# Shaping a minibinder against a Nitrospira DUF3558 protein

A phenylalanine sits on a strand of our target, the DUF3558 domain-containing protein from Nitrospira sp., just before an acidic loop. Our 92-residue minibinder lays its first helix across this site, with its third helix alongside. Every structure and every effect on binding here comes from computation, not experiment.

Target sequence: MMSIICRVSIGLCLVSAWAWTPVHAAPQNLCALFTTSEVQTLLGTAVESGETAAMGTGCQWFGKDEESYAIIQAVGPDFWVDPQQAPGYEPIPKLGQSAYSHPDLEGGWRAMVLTPDAAISVVMIGETATRSNTISLVRQVQERRARGK

Starting binder: MSEKRRKRRMRAAIDLIIIWLNFGAAMRDKLEEAGADEEVLEEFDEFEEEVFETVEYAKEEPTDESIEELEEMAERLFDFLEDGLEELEELQ

The two are predicted to dock like this:
């Protein structure tokens, strides 16, 4: 019986481990995609230096106002989710293979874009965390990641 | 760390976990469509329950310790999802 947990059993797990290919996007230092000054402009407040997050697949910046933050993340395209049932869901036309936005439950906005090599997610919280600014952020992550390749 | 900064850090960690949980829900559906055993699907459901319990505890008791446990849960969830992708690839 092959389960996610059973794949680490002795004989079959060793064969699977030898055949394993990472399916998520290779982590870049996503904190290097943006300067602190650029994130400060985006959030409308002074920010602390970016911190890697989500085991190297993301970066987060905390505003010095103790309320605002931004999170960006890029993972393999097989992680793509289209939560069409999310309240306030709106697709984003002409961005990647597919893209959408919706309000975050804690205020602010989320946006995601699917590309051939990554599923990219962003979250913005704070007074400047509008749908438009959040879409601008996810678009910039996609564009800057592409340049770094 | 101030109480306000601690709660914000907790919320950011939860935001990351929610992203991973959405991936997990999609993966569970794909595993089911690919014919994964019910026991595999139950393992997803049980792990999801454990994640929610960790999140709820951190929300009720937002200490440095409970937030660290929340961040450790995010690492376990990532590993769990990587294993799930490998399983799905083998079934397809």
């Amino acid at each position: 019986m092959m389960s996610i947990i059973c794949r680490v059993s002795i004989g079959l797990c060793l064969v699977s481990a030898w055949a394993w290919t990472p399916v998520h996007a290779a982590p870049q230092n996503l904190c290097a995609l943006f300067t602190t000054s650029e994130v400060q402009t985006l959030l409308g407040t002074a920010v602390e230096s970016g911190e890697t997050a989500a085991m190297g697949t993301g970066c987060q910046w905390f505003g010095k106002d103790e309320e605002s933050y931004a999170i960006i993340q890029a993972v393999g395209p097989d992680f793509w989710v289209d939560p069409q049932q999310a309240p306030g869901y709106e697709p984003i036309p002409k961005l990647g293979q597919s893209a959408y936005s919706h309000p975050d439950l804690e205020g602010g906005w989320r946006a995601m874009v699917l590309t051939p090599d990554a599923a990219i997610s962003v979250v913005m919280i704070g007074e400047t965390a509008t749908r438009s600014n959040t879409i601008s952020l996810v678009r910039q992550v996609q564009e800057r990641r592409a340049r770094g390749k | 760390m101030s109480e306000k900064r601690r709660k914000r850090r907790m919320r950011a960690a939860i935001d990351l976990i929610i992203i991973w949980l959405n991936f997990g829900a999609a993966m569970r559906d794909k595993l089911e469509e690919a014919g994964a055993d019910e026991e595999v699907l139950e393992e997803f459901d049980e792990f999801e329950e454990e994640v929610f319990e960790t999140v709820e505890y951190a929300k009720e008791e937002p200490t440095d310790e409970s937030i660290e446990e929340l961040e450790e849960m995010a690492e376990r969830l990532f590993d769990f999802l990587e294993d799930g992708l490998e399983e799905l690839e083998e079934l397809q």

Each mutant alters the working design, the best binder so far.

## 1. Phe23Met/Asp37Pro

Binder Phe23 rests against target Val75 and Phe79; loop residue Asp37 makes no lasting contact. Relative to the start, the pair strengthens the predicted interaction, and both mutations are kept. Met23 retains those partners and adds target Val81. Flexible methionine may fit this hydrophobic patch better, though Pro37 could help by stiffening its loop.

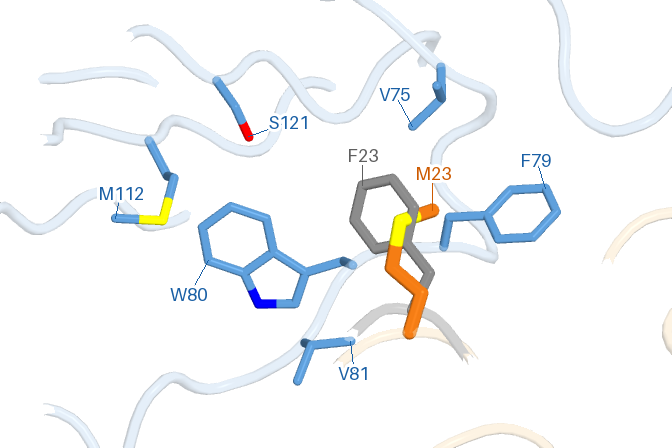
Phe23Met (old side chain gray, new orange) with target Val75, Phe79 and Val81 (blue). Each close-up shows one of several predicted models, with close polar atoms joined by dashes; the discussion ignores those that don't recur across predictions.

## 2. Ala12Gly/Asp83Ser/Glu87Leu

Ala12 lies against target Phe62 and Tyr69, while Asp83 and Glu87 have no steady partners. In this model, the mutant appears worse at binding and is dropped. The binder shifts, and Gly12 only grazes the target. Losing the methyl group may loosen both packing and helix, although the other mutations could contribute.

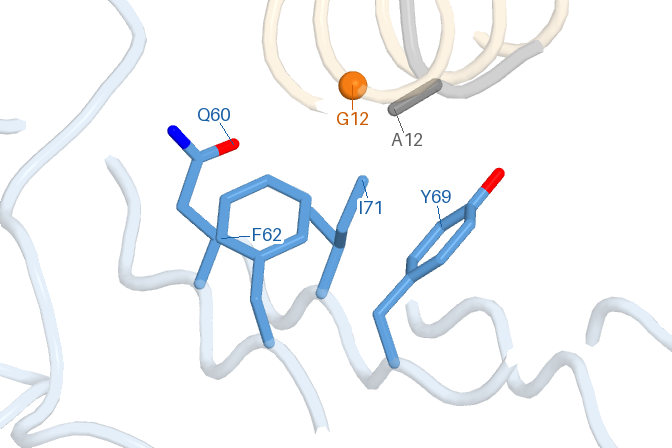
Ala12Gly with target Gln60, Phe62, Tyr69 and Ile71.

## 3. Arg5Glu/Ala25Pro/Pro37Asp

Arg5 forms salt bridges with target Glu48 and Glu66; Ala25 and Pro37 lack stable contacts. These mutations would probably compromise binding, so the working design stands. The binder moves, and Glu5 finds no partner. Charge repulsion is one plausible cause, and proline distorting the first helix is another.

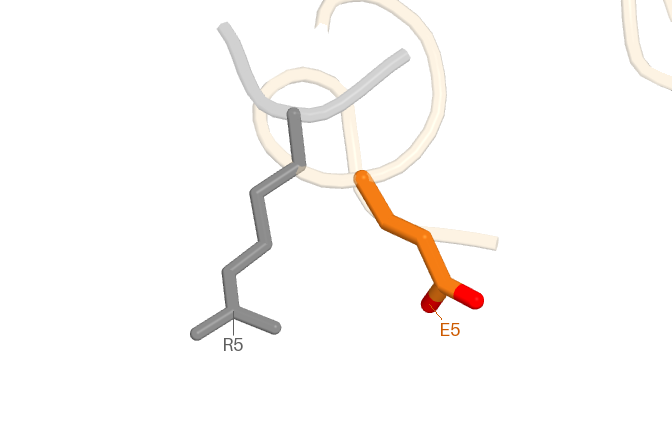
Arg5Glu, with the two binders superimposed.

## 4. Arg8Gln

Arg8 contacts target Phe62, Glu66, Glu67 and Tyr69, and hydrogen-bonds to the backbone of Gly63 and Ser68. For predicted binding, the mutation is highly beneficial and joins the working design. Gln8 keeps those backbone bonds but leaves Tyr69, which gains contacts with binder Arg11 and Asp15. Perhaps the shorter, neutral side chain lets the helix settle more snugly.

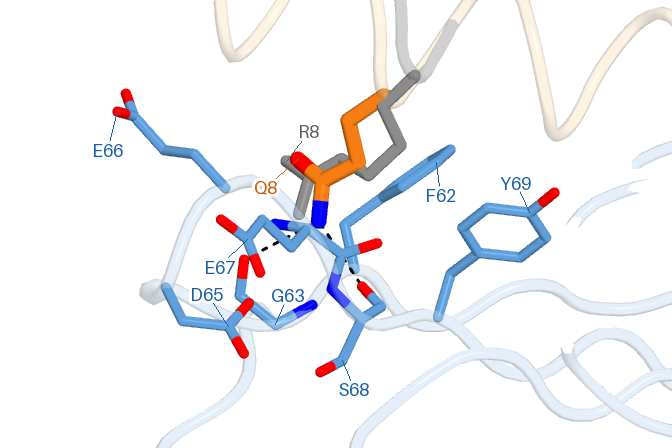
Arg8Gln with target Phe62, Gly63, Ser68 and Tyr69.

## 5. Lys4Tyr/Gln8Ala/Ala12Val

Lys4 pairs with target Glu67, Gln8 bonds to the acidic loop's backbone, and Ala12 meets target Phe62 and Tyr69. Under these mutations, predicted affinity falls sharply, and none is kept. The binder docks differently, with Tyr4 taking over the backbone bonds that Ala8 cannot make, and Val12 moving to target Ala54 and Ile71. The helix has probably slipped out of register.

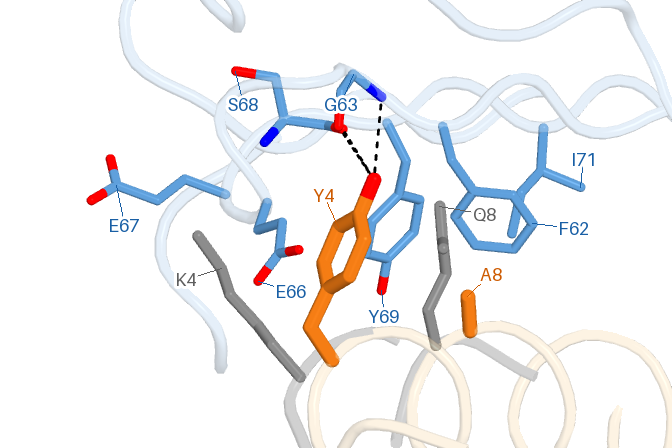
Lys4Tyr and Gln8Ala, binders superimposed, with target Phe62, Gly63 and Ser68.

## 6. Arg11Ile

Arg11 packs against target Tyr69 and Glu106, forming a salt bridge and a backbone hydrogen bond with the latter. Relative to the working design, Arg11Ile weakens the modelled interaction and is discarded. Isoleucine preserves the packing but loses both polar links to Glu106, which likely explains the cost.

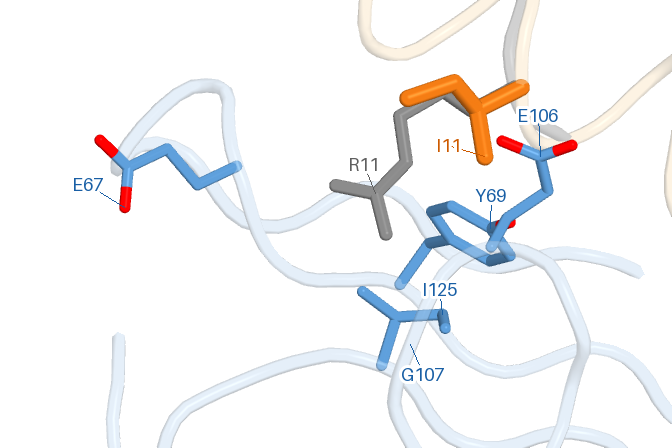
Arg11Ile with target Tyr69, Glu106 and Ile125.

## 7. Lys4Asn/Leu81Met

Lys4 touches target Glu66 and pairs with Glu67; binder Leu81 leans on target Phe79. The modelled binder appears no better or worse at binding, so neither mutation is retained. Asn4 touches only Glu66, and Met81 still meets Phe79. The lost salt bridge seems dispensable.

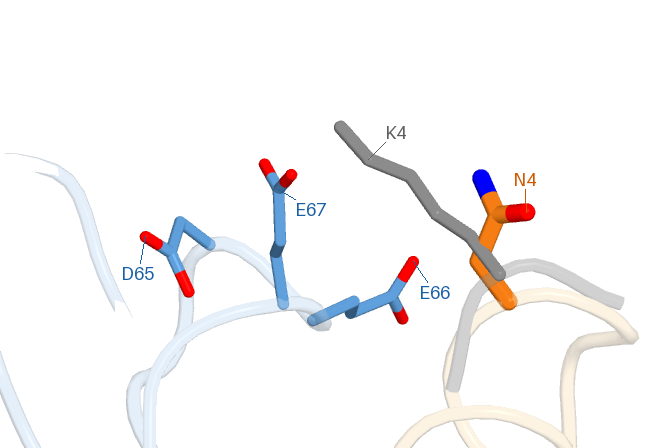
Lys4Asn with target Asp65, Glu66 and Glu67.

## 8. Lys4Tyr/Arg9Asp/Met23Ile

Lys4 and Arg9 pair with target Glu67 and Glu51, respectively, while Met23 covers target Val75, Phe79 and Val81. Binding would probably be severely compromised, and the mutant is set aside. The binder adopts another orientation: Asp9 bonds to target Gln60, and Ile23 keeps only Phe79. Tyr4 again occupies the site of binder Gln8, suggesting that it draws the helix out of place, though it is never tested alone.

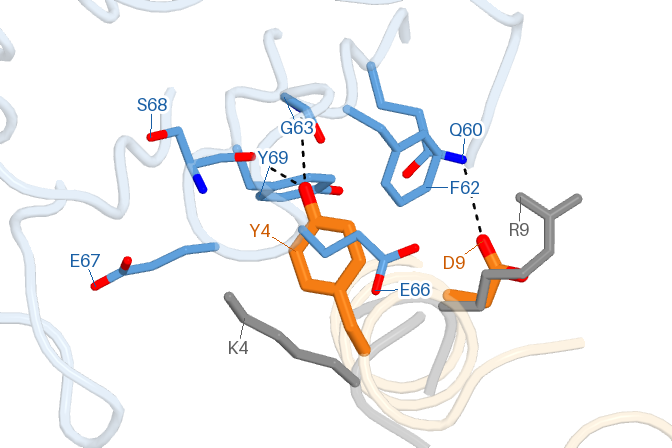
Lys4Tyr and Arg9Asp, binders superimposed, with target Gln60, Phe62 and Tyr69.

## 9. Ala12Trp

Ala12 nestles against target Phe62 and Tyr69. The mutation is computed to be very harmful to binding, so alanine stays. Trp12 contacts target Gln60 and Phe62, but the binder shifts and its Gln8 loses the bond to target Gly63. The indole is probably too bulky here.

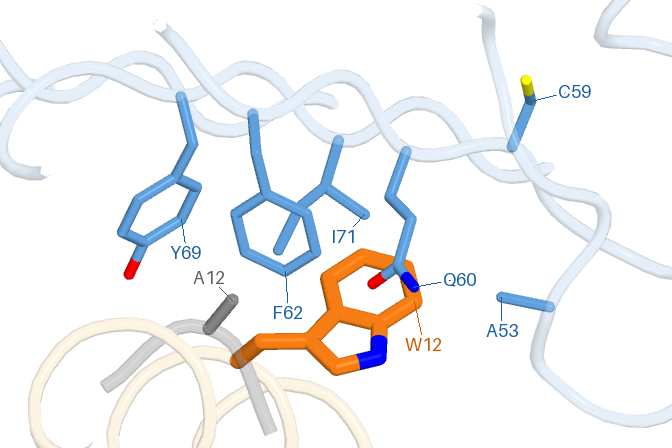
Ala12Trp with target Gln60, Phe62, Tyr69 and Ile71.

## 10. Arg5Lys/Met27Leu/Leu81Ser

Arg5 pairs with target Glu48; Met27 brushes target Phe79, and Leu81 rests on it. Predicted affinity holds steady, and the working design is unchanged. Lys5 preserves the salt bridge, Leu27 has no lasting contact, and Ser81 still touches Phe79. Position 81 apparently tolerates a small side chain.

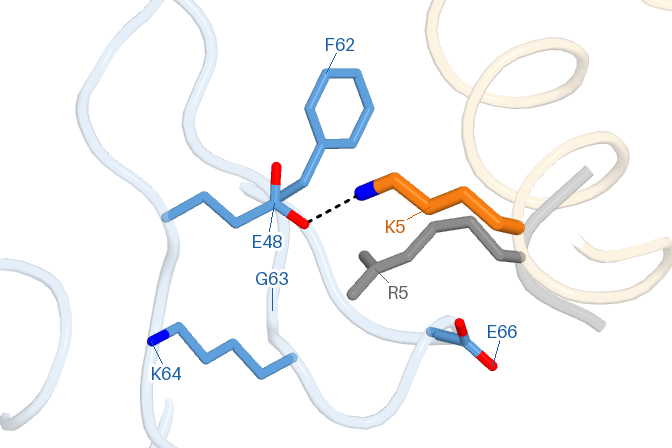
Arg5Lys with target Glu48 and Glu66.

## 11. Asp79Thr

Binder Asp79, on the third helix, has no steady partner. The mutation makes the predicted interaction neither stronger nor weaker and is not adopted. Thr79 only skims target Met55, probably too lightly to matter.

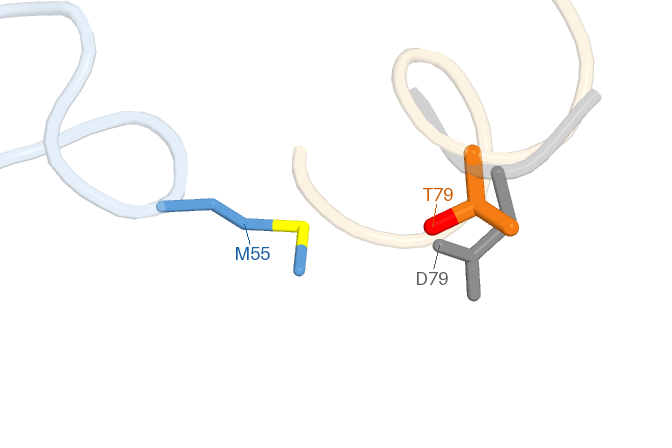
Asp79Thr with target Met55.

## 12. Arg5Lys

Arg5 pairs with target Glu48 and lies against Glu66. In this model, lysine alone leaves binding about as good as before, and arginine stays. Lys5 reproduces both contacts, suggesting that either long, positive side chain serves.

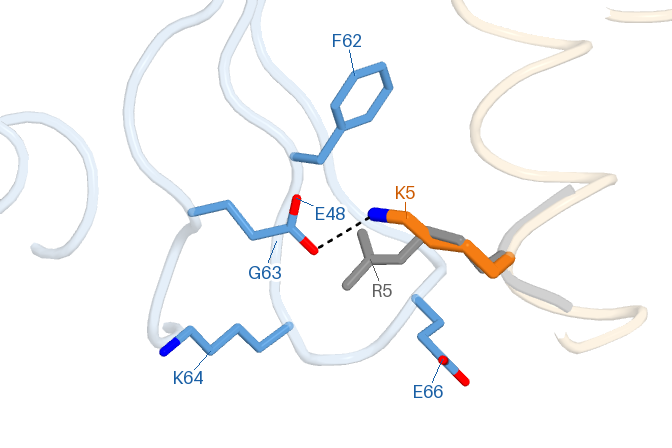
Arg5Lys with target Glu48, Gly63 and Glu66.

## 13. Ile19Val/Met27Tyr

Ile19 lightly touches target Gln73, Arg110, Ser121 and Val123, and Met27 brushes target Phe79. Binding would probably be unaffected, and the pair is left behind. The binder shifts, with Val19 against target Arg110 and Tyr27 bonding to the backbone of target Asp78. Binder Met23 loses target Val81, so gains and losses may cancel.

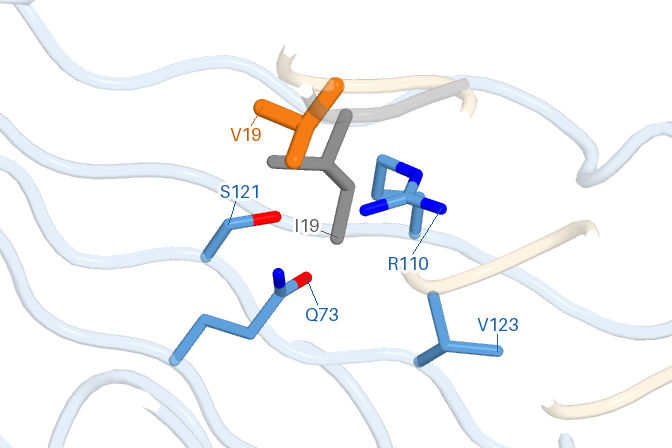
Ile19Val with target Gln73, Arg110, Ser121 and Val123.

## 14. Trp20Gln/Asn22Glu/Ala26Gly

Trp20 contacts target Ala54; Asn22 rests on target Val81, which Ala26 grazes. The trio greatly benefits predicted binding and enters the working design. Gln20 hydrogen-bonds to target Gln73, while Glu22 bonds to target Tyr89 and forms a salt bridge with Arg110. Gly26 still just skims Val81. Binder Glu75 now reaches the backbone of target Ala54, perhaps using room the tryptophan vacates. These polar matches plausibly explain the gain, but no single mutation can be credited.

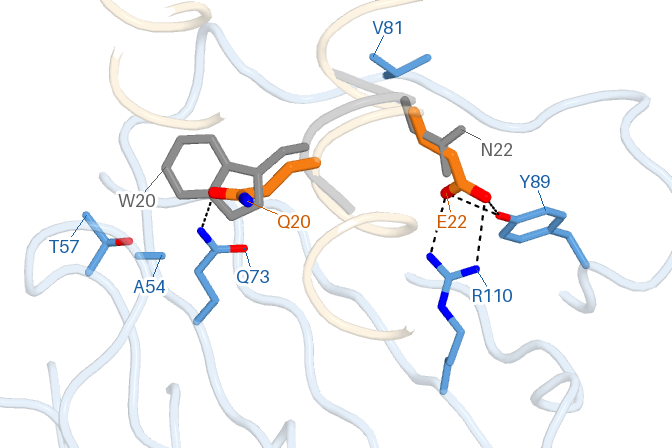
Trp20Gln and Asn22Glu with target Ala54, Gln73, Tyr89 and Arg110.

## 15. Met27Leu/Glu89Gln

Met27 now packs against target Phe79, and binder Glu89 sits near the like-charged target Asp78. Computed affinity stays level, so neither mutation is carried forward. Gln89 hydrogen-bonds to Asp78, and Leu27 grazes target Val81. However, the binder shifts and its Gln20 and Glu22 lose their bonds to target Gln73 and Tyr89, possibly offsetting the relieved repulsion.

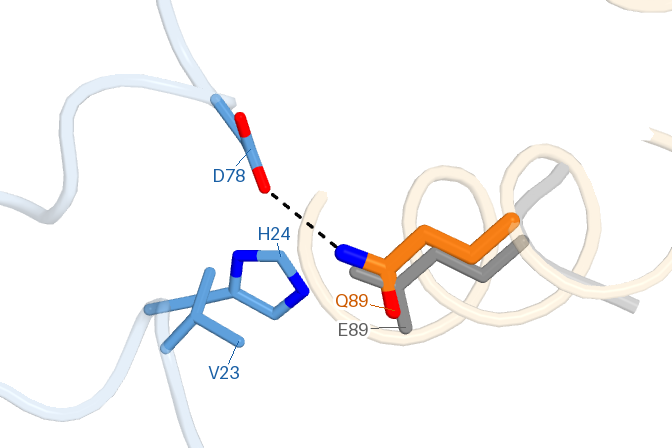
Glu89Gln, binders superimposed, with target Val23, His24 and Asp78.

## 16. Leu85Met

Leu85 lies against target Asp78 and Phe79. Relative to the working design, the predicted interaction is essentially the same, and leucine stays. Met85 keeps both partners and adds target His24, a contact that seems to contribute little.

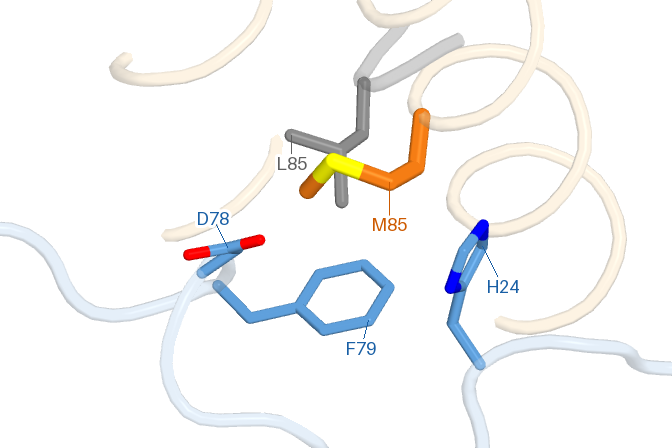
Leu85Met with target His24, Asp78 and Phe79.

## 17. Arg5Val/Gln8Arg

Arg5 pairs with target Glu48 and Glu66; Gln8 bonds to the backbone of target Gly63 and Ser68. The modelled mutant appears worse at binding and is dropped. Val5 loses both salt bridges, while Arg8 keeps the backbone bonds and gains a salt bridge to target Asp65. Either mutation could be responsible, though mutant 4 already favors glutamine at position 8.

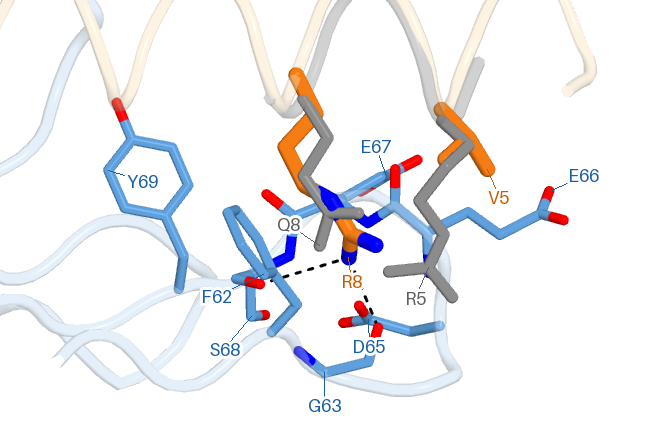
Gln8Arg and Arg5Val with target Phe62, Gly63, Asp65 and Glu66.

## What this target wants

The best design is mutant 14, carrying Arg8Gln/Trp20Gln/Asn22Glu/Phe23Met/Ala26Gly/Asp37Pro. It is predicted to bind far better than the start, with a confidently modelled interface.

Final binder: MSEKRRKQRMRAAIDLIIIQLEMGAGMRDKLEEAGAPEEVLEEFDEFEEEVFETVEYAKEEPTDESIEELEEMAERLFDFLEDGLEELEELQ

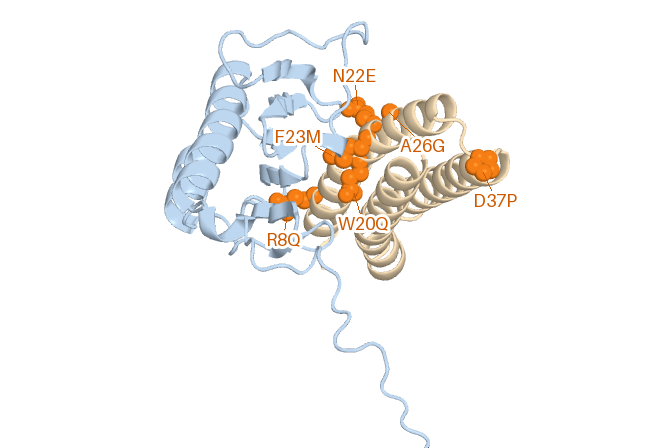
The final complex, target pale blue and binder pale orange, with changed side chains as orange spheres.

The first helix carries most of the interface. The predictions favor glutamine at binder position 8 to bond with the acidic loop's backbone, alanine at 12 against target Phe62 and Tyr69, and arginine at 11 for target Glu106. Position 5 suits arginine or lysine, facing target Glu48 and Glu66.

Farther along, they favor Gln20 toward target Gln73, Glu22 toward target Tyr89 and Arg110, and Met23 on target Val75 and Phe79, although each arrives with other mutations. Binder positions 27, 79, 81 and 85 tolerate the substitutions tried.

The predictions argue most directly against bulk at position 12, arginine at 8 and loss of the polar links at 11. Tyrosine at 4, glycine at 12, an acid at 5 or 9, and proline within the first helix are also suspect, though seen only in combinations.